A tryptophan, the only one in the protein, sat on a strand beside the site we will be looking at. The protein was our target: small ribosomal subunit protein bS6 from Desulforamulus reducens. The binder was an antibody Fv, with residues numbered sequentially along each chain.

The target sequence: MRNYEVMYIIKPEVEEEKVTALMEKFKSVVEEKGAEVTKLDKWGKRRLAYEINKIKEGIYVLMQFKAEPAASAELDRVMKINDDIVRHMIIREGE

The starting binder: VH: EVQLVESGGGLVQPGGSLRLSCAASGFTDDDFLIHWVRQAPGKGLEWVASIIVYFGLIYYADSVKGRFTISADTSKNTAYLQMNSLRAEDTAVYYCARQDLEGQYGVGMKYWGQGTLVTVSS VL: DIQMTQSPSSLSASVGDRVTITCRASQSISNYLAWYQQKPGKAPKLLIYSASNRQSGVPSRFSGSRSGTDFTLTISSLQPEDFATYYCQQTVGLSLLKPTFGQGTKVEIK

Every structure and outcome here was computed by a predictive model, not measured, so real binding may differ.

That tryptophan, Trp43, bordered a hydrophobic stretch of the target's sheet formed by Met7, Ile9, Tyr60, Met89 and Ile91. At the start, heavy CDR-H2 lay across this surface and reached the target loop around Ala49. CDR-H3 ran alongside target Arg92, and light CDR-L3 met target Glu5.

## Round 1: Heavy 104 and light 94

The predicted effect of heavy Q104G/light L94F on binding was neutral. Heavy Gln104 had only grazed the target, as did the glycine. In CDR-L3, phenylalanine kept the leucine's backbone hydrogen bond to target Glu5 and its contacts with Val6, Met7 and Ile91, and also reached Met89. Elsewhere, heavy Asp30 lost its salt bridge to target Arg87. The patch seemed to accept either hydrophobic side chain, and the starting design remained the running best.

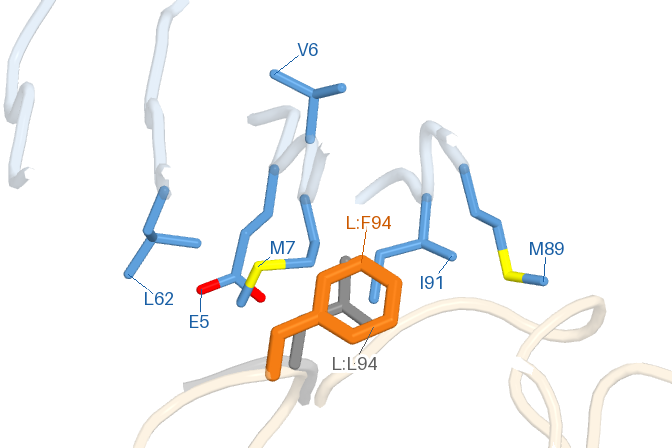
Light L94F near target Val6, Met7, Met89 and Ile91, with the old side chain in gray, the new one in orange and target residues in blue. The close-ups each come from a single predicted structure, whose polar contacts are dashed; a bond that most other predictions lack is treated as absent in the text.

## Round 2: Heavy 55 and light 53

For heavy F55Y/light N53R, the affinity prediction was a decline from the running best. In CDR-H2, Phe55 had nestled among target Met7, Ile9, Tyr60, Arg87, His88 and Met89. Tyrosine hydrogen-bonded to the backbone of Met7 and Met89 but gave up the packing along Arg87 to Met89. Light Arg53 kept the asparagine's bond to target Glu95 and also leaned on it. The hydroxyl may have suited this greasy pocket poorly, though it was not tested alone.

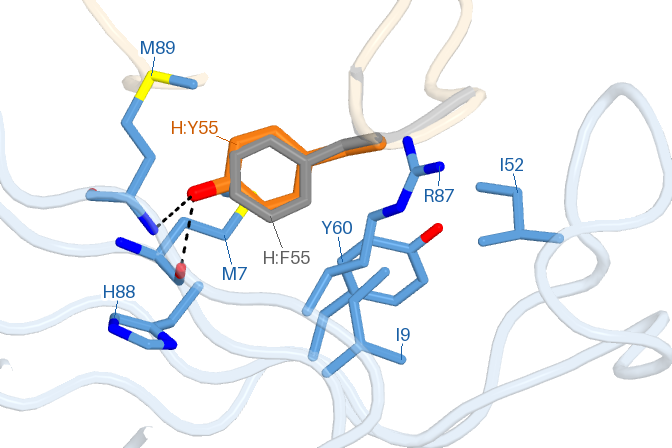
Heavy F55Y among target Met7, Ile9, Tyr60, His88 and Met89.

## Round 3: Heavy 56 and 104

With heavy G56I/Q104Y in place, predicted binding fell. The backbone of heavy Gly56 had hydrogen-bonded to that of target Ala49. Isoleucine made no lasting contact, and neighboring heavy Ile58 let go of Ala49 too. Heavy Tyr104 settled against target Arg92 and Gly94, but the pair was still set aside. Perhaps a bulky, branched side chain kept the two backbones apart.

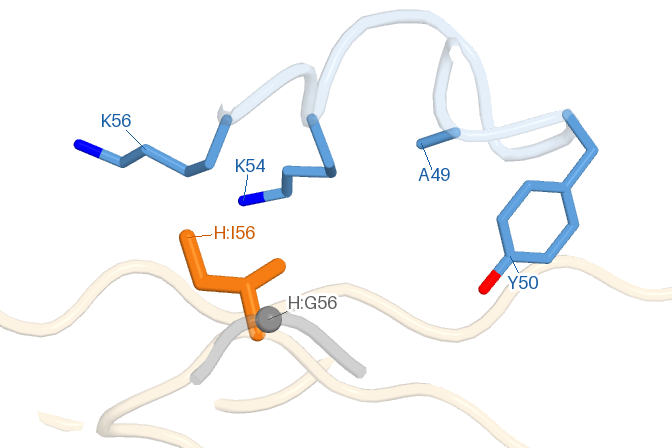
Heavy G56I beside target Ala49 and Tyr50.

## Round 4: Heavy 57 and light 50

The binder was altered by heavy L57W/light S50E, and its modelled grip loosened greatly. Tryptophan kept the leucine's contacts with target Met7, Trp43 and Tyr60 and added Arg46, while light 50 remained peripheral. However, heavy Tyr54 lost its hydrogen bond to target His88, and the Asp30 salt bridge disappeared. The larger ring may have gained its contact by unsettling the rest of the interface.

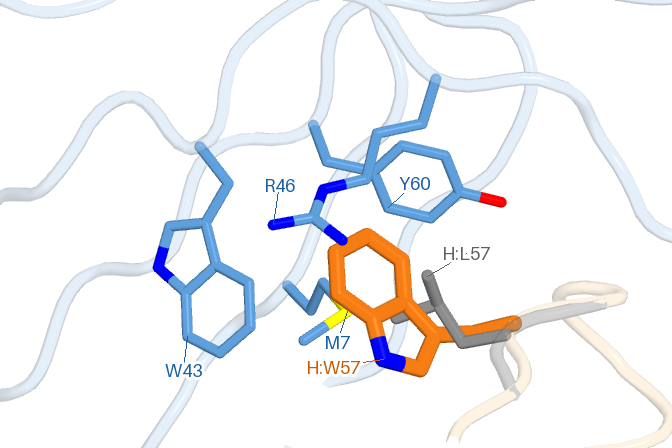
Heavy L57W with target Met7, Trp43, Arg46 and Tyr60.

## Round 5: Heavy 54 and 105

The computed effect of heavy Y54E/Y105K on binding was strongly detrimental. At heavy 54, glutamate kept the backbone bond to target Arg87 but lost the tyrosine's packing against Arg87 and Met89 and its bond to His88. In CDR-H3, Lys105 formed a salt bridge with target Glu5 but surrendered contacts along Arg92 to Gly94. Heavy Gly56 also lost its bond to target Ala49. A new charge pair apparently could not cover those losses.

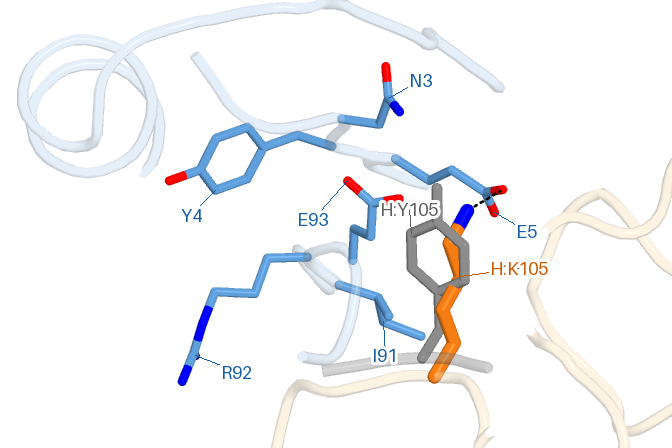
Heavy Y105K near target Glu5, Ile91, Arg92 and Glu93.

## Round 6: Heavy 57 and 105

For heavy L57S/Y105H, predicted affinity showed a steep decline from the running best. Heavy Ser57 hardly reached target Met7 and Tyr60, which leucine had covered. Heavy His105 only brushed target Glu5, without the tyrosine's packing or its backbone bonds to Arg92 and Gly94. Two regions weakened together, so we cannot divide the blame.

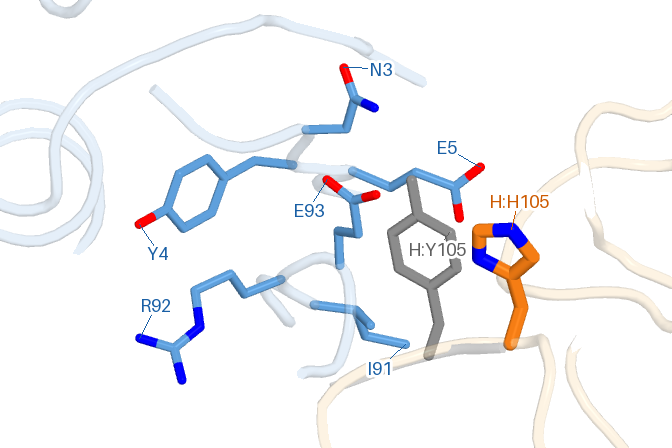
Heavy Y105H near target Glu5, Ile91, Arg92 and Glu93.

## Round 7: Light 50

With light S50G in place, predicted binding stayed level. This CDR-L2 serine had only skimmed target Gly94, and glycine had no consistent contact. There was presumably little to lose, and the serine stayed.

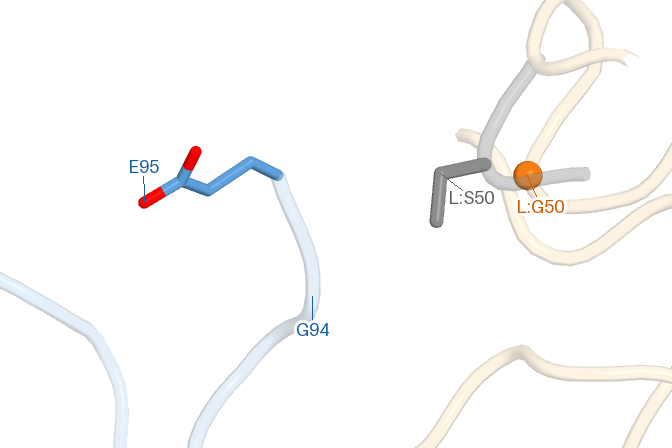
Light S50G near target Gly94 and Glu95.

## Round 8: Heavy 103

The binder was altered by heavy G103R, and its expected grip was about as it had been. Glycine had lain just within reach of target Arg92, and arginine formed a backbone-to-backbone hydrogen bond with it. The long charged side chain found no partner of its own, and the replacement was not kept.

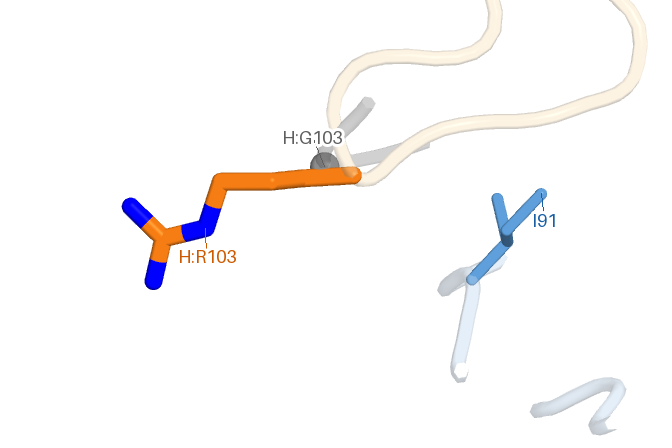
Heavy G103R near target Ile91.

## Round 9: Heavy 31 and 53

The predicted effect of heavy D31K/V53I on binding was favorable. In CDR-H1, Asp31 had scarcely met target Met89, whereas lysine rested against it, plausibly through the hydrocarbon part of its side chain. Heavy Ile53 preserved the valine's backbone bond to target Tyr50, and light Leu96 gained contact with target Trp43. Neither replacement was isolated, and both went into the new running best.

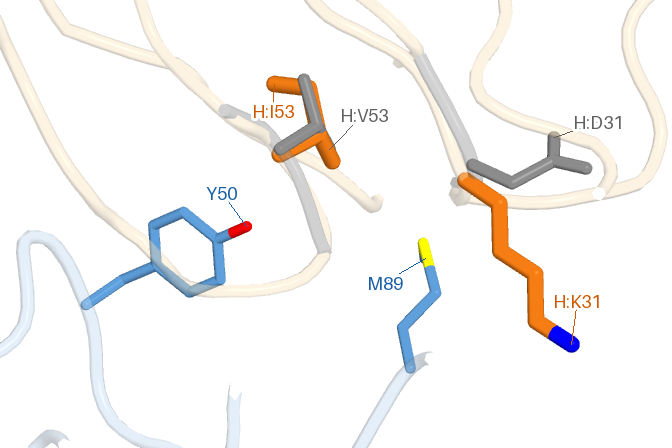
Heavy V53I/D31K with target Tyr50 and Met89.

## Round 10: Heavy 56 and 57

For heavy G56V/L57W, the affinity prediction was a sharp decline from the running best. Heavy Val56 pressed against target Leu48, Ala49, Tyr50 and Ile52 but, like isoleucine earlier, lost the backbone bond to Ala49. Heavy Trp57 reached target Arg46 and left Met7. Both designs carrying this tryptophan had now fared badly, suggesting crowding, although each included another replacement.

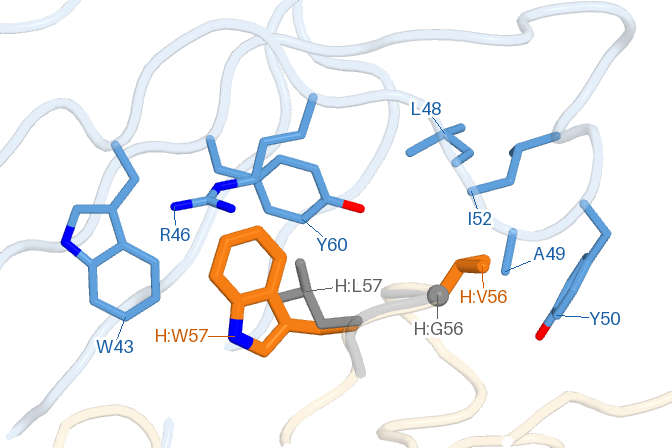
Heavy G56V/L57W with target Trp43, Arg46, Leu48, Ala49, Tyr50 and Tyr60.

## Round 11: Heavy 55 and 103, light 50

With heavy F55N/heavy G103T/light S50T in place, modelled binding fell a long way. Heavy Asn55 held on to target Tyr60 but abandoned Met7, Ile9 and Arg87 to Met89. Both threonines were marginal to the interface, at positions that had tolerated other changes. The likeliest cause was therefore a small polar side chain leaving the phenylalanine's pocket unfilled.

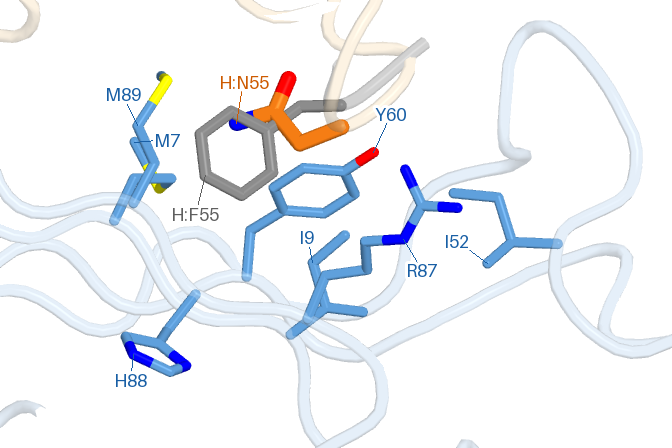
Heavy F55N among target Met7, Ile9, Tyr60, His88 and Met89.

## Round 12: Heavy 56

The binder was altered by heavy G56A, and its predicted grip tightened. Like valine, alanine touched target Leu48, Ala49, Tyr50 and Ile52, but it also kept the glycine's backbone bond to Ala49. Light Ser95 gained a backbone bond to target Glu5. A methyl group seemed large enough to pack and small enough to leave the backbones paired. This became the running best.

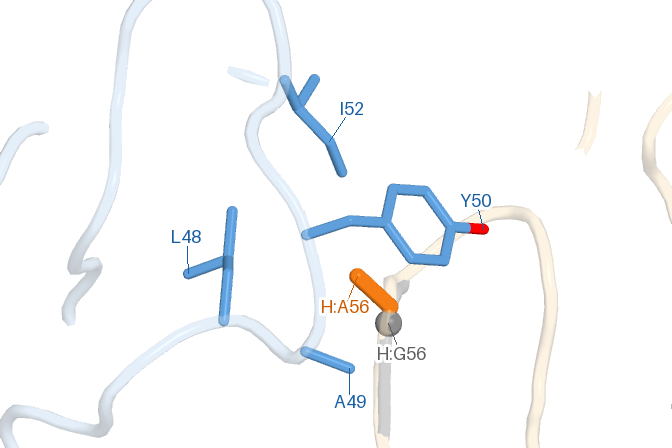
Heavy G56A against target Leu48, Ala49, Tyr50 and Ile52.

## Round 13: Heavy 54

The computed effect of heavy Y54V on binding was detrimental. Valine, like glutamate before it, retained only the backbone bond to target Arg87. Gone were the ring's packing against Arg87 and Met89 and the hydrogen bond to the His88 backbone. This replacement came alone, so it pointed directly to the value of the tyrosine side chain.

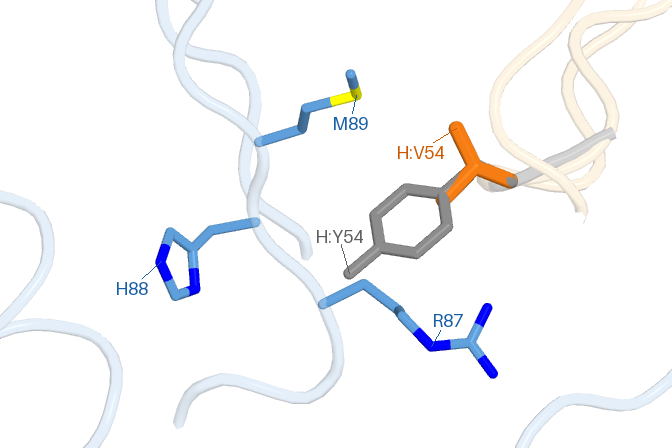
Heavy Y54V beside target Arg87, His88 and Met89.

## Round 14: Heavy 105, light 30 and 93

For heavy Y105G/light S30G/light G93S, predicted affinity showed an improvement over the running best. Heavy Gly105 kept the backbone bond to target Arg92 while shedding the tyrosine's packing and its hydrogen bond to Glu5. Light Ser93 and Tyr32 now bonded to that glutamate. Light Gly30 lost the serine's bond to target Glu93, but light Asn31 gained one through its backbone.

Removing the ring may have let the light chain close in, which lysine and histidine might not have allowed. No single replacement can take the credit, and all three were carried forward.

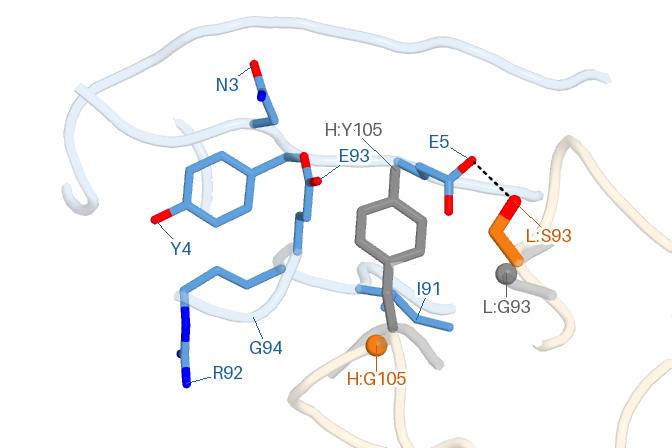
Heavy Y105G/light G93S near target Glu5, Ile91, Arg92 and Glu93.

## Round 15: Light 32

With light Y32L in place, expected binding stayed level. In CDR-L1, leucine lost the tyrosine's hydrogen bond to target Glu5 and its contact with Glu93, and light Asn31 lost its bonds to target Glu93 and Gly94. The contacts do not explain why this cost so little. The tyrosine stayed.

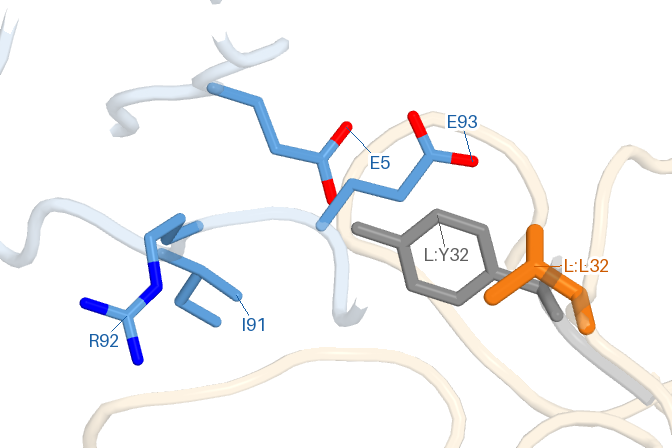
Light Y32L near target Glu5 and Glu93.

## Round 16: Light 94

The binder was altered by light L94K, and its modelled grip loosened. Lysine kept the backbone bond to target Glu5 but formed no salt bridge, and the leucine's packing against Glu5, Val6, Met7 and Ile91 vanished. Light Tyr32 also released Glu5. Since phenylalanine had been tolerated here, the position appeared to need a hydrophobic side chain.

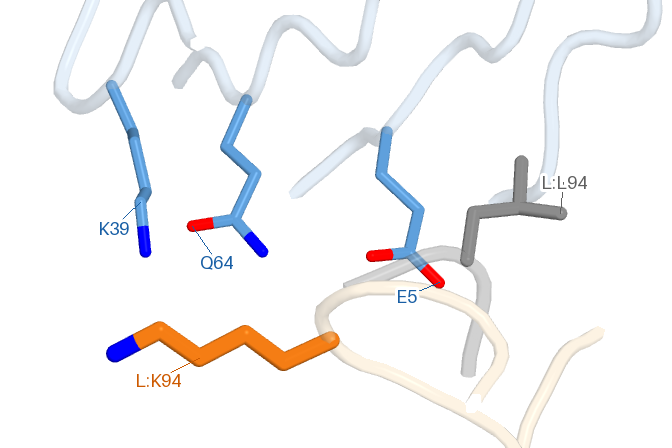
Light L94K near target Glu5, Lys39 and Gln64, with the old binder laid onto the new pose.

## Round 17: Light 95

The predicted effect of light S95T on binding was neutral. Threonine preserved the serine's hydrogen bonds to target Glu5 and Gln64 and added packing against Leu62 and Gln64. The shared hydroxyl probably mattered more than the extra methyl, and the running best was unchanged.

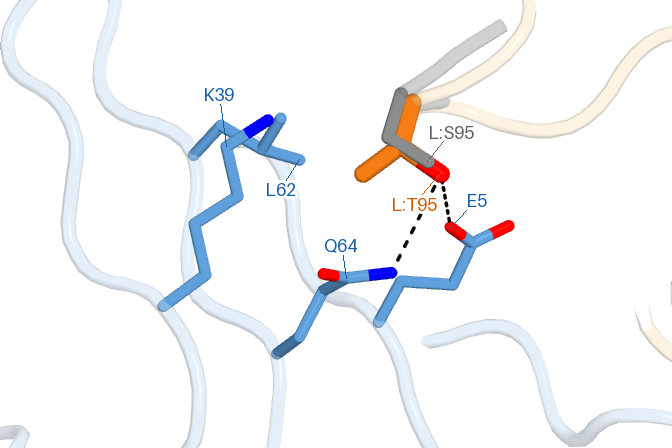
Light S95T with target Glu5, Leu62 and Gln64.

## Round 18: Heavy 107 and light 96

For heavy V107T/light L96Q, computed affinity showed no real departure from the running best. Neither position held a stable contact with the target before or after, which probably explains why greater polarity made so little difference. The pair was not kept.

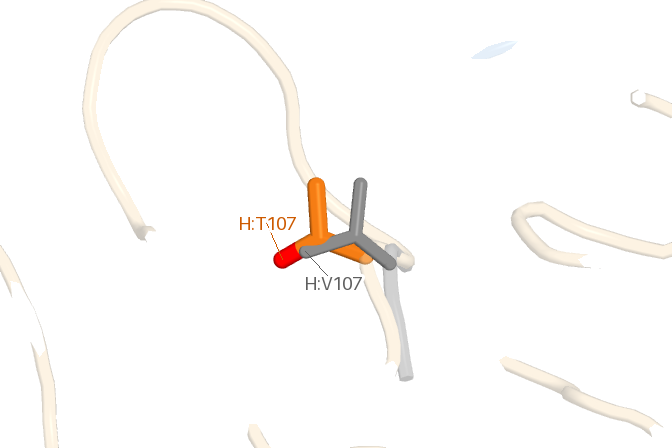
Heavy V107T, with no target residue close enough to be drawn.

## The design and the site

The best design overall came from round 14. It carried heavy D31K/V53I/G56A/Y105G and light S30G/G93S, and was predicted to bind far better than the start, with a confidently modelled interface.

Its sequence: VH: EVQLVESGGGLVQPGGSLRLSCAASGFTDDKFLIHWVRQAPGKGLEWVASIIIYFALIYYADSVKGRFTISADTSKNTAYLQMNSLRAEDTAVYYCARQDLEGQGGVGMKYWGQGTLVTVSS VL: DIQMTQSPSSLSASVGDRVTITCRASQSIGNYLAWYQQKPGKAPKLLIYSASNRQSGVPSRFSGSRSGTDFTLTISSLQPEDFATYYCQQTVSLSLLKPTFGQGTKVEIK

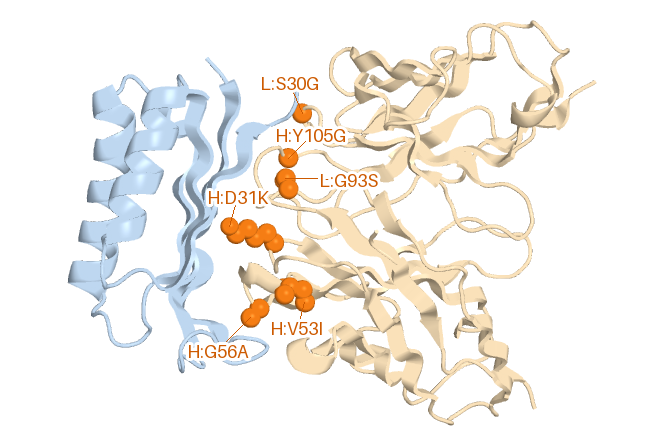
The whole final complex, with the target in pale blue, the binder in pale orange and side chains that differ from the start as orange spheres.

So what did this target want? The predictions favored a closely fitted CDR-H2: tyrosine at heavy 54 against target Arg87 to Met89, phenylalanine at heavy 55 in the pocket by Met7 and Ile9, alanine at heavy 56 against the Ala49 loop, and leucine at heavy 57 over Met7 and Tyr60. Lysine at heavy 31 and isoleucine at heavy 53 helped as a pair.

Across the site, they favored a hydrophobic residue at light 94, with small hydroxyl side chains at light 93 and 95 bonding to target Glu5. Glycine at heavy 105, its backbone paired with target Arg92, did well in company with the light-chain replacements.

The predictions argued against losing the ring at heavy 54 or putting lysine at light 94. Less certainly, because those replacements never came alone, they discouraged polar groups at heavy 55, branched side chains at heavy 56, and much larger or smaller ones at heavy 57. Extra contacts alone were a poor guide: the favored designs added them while keeping the hydrophobic pocket filled and the backbones paired at target Ala49 and Arg92.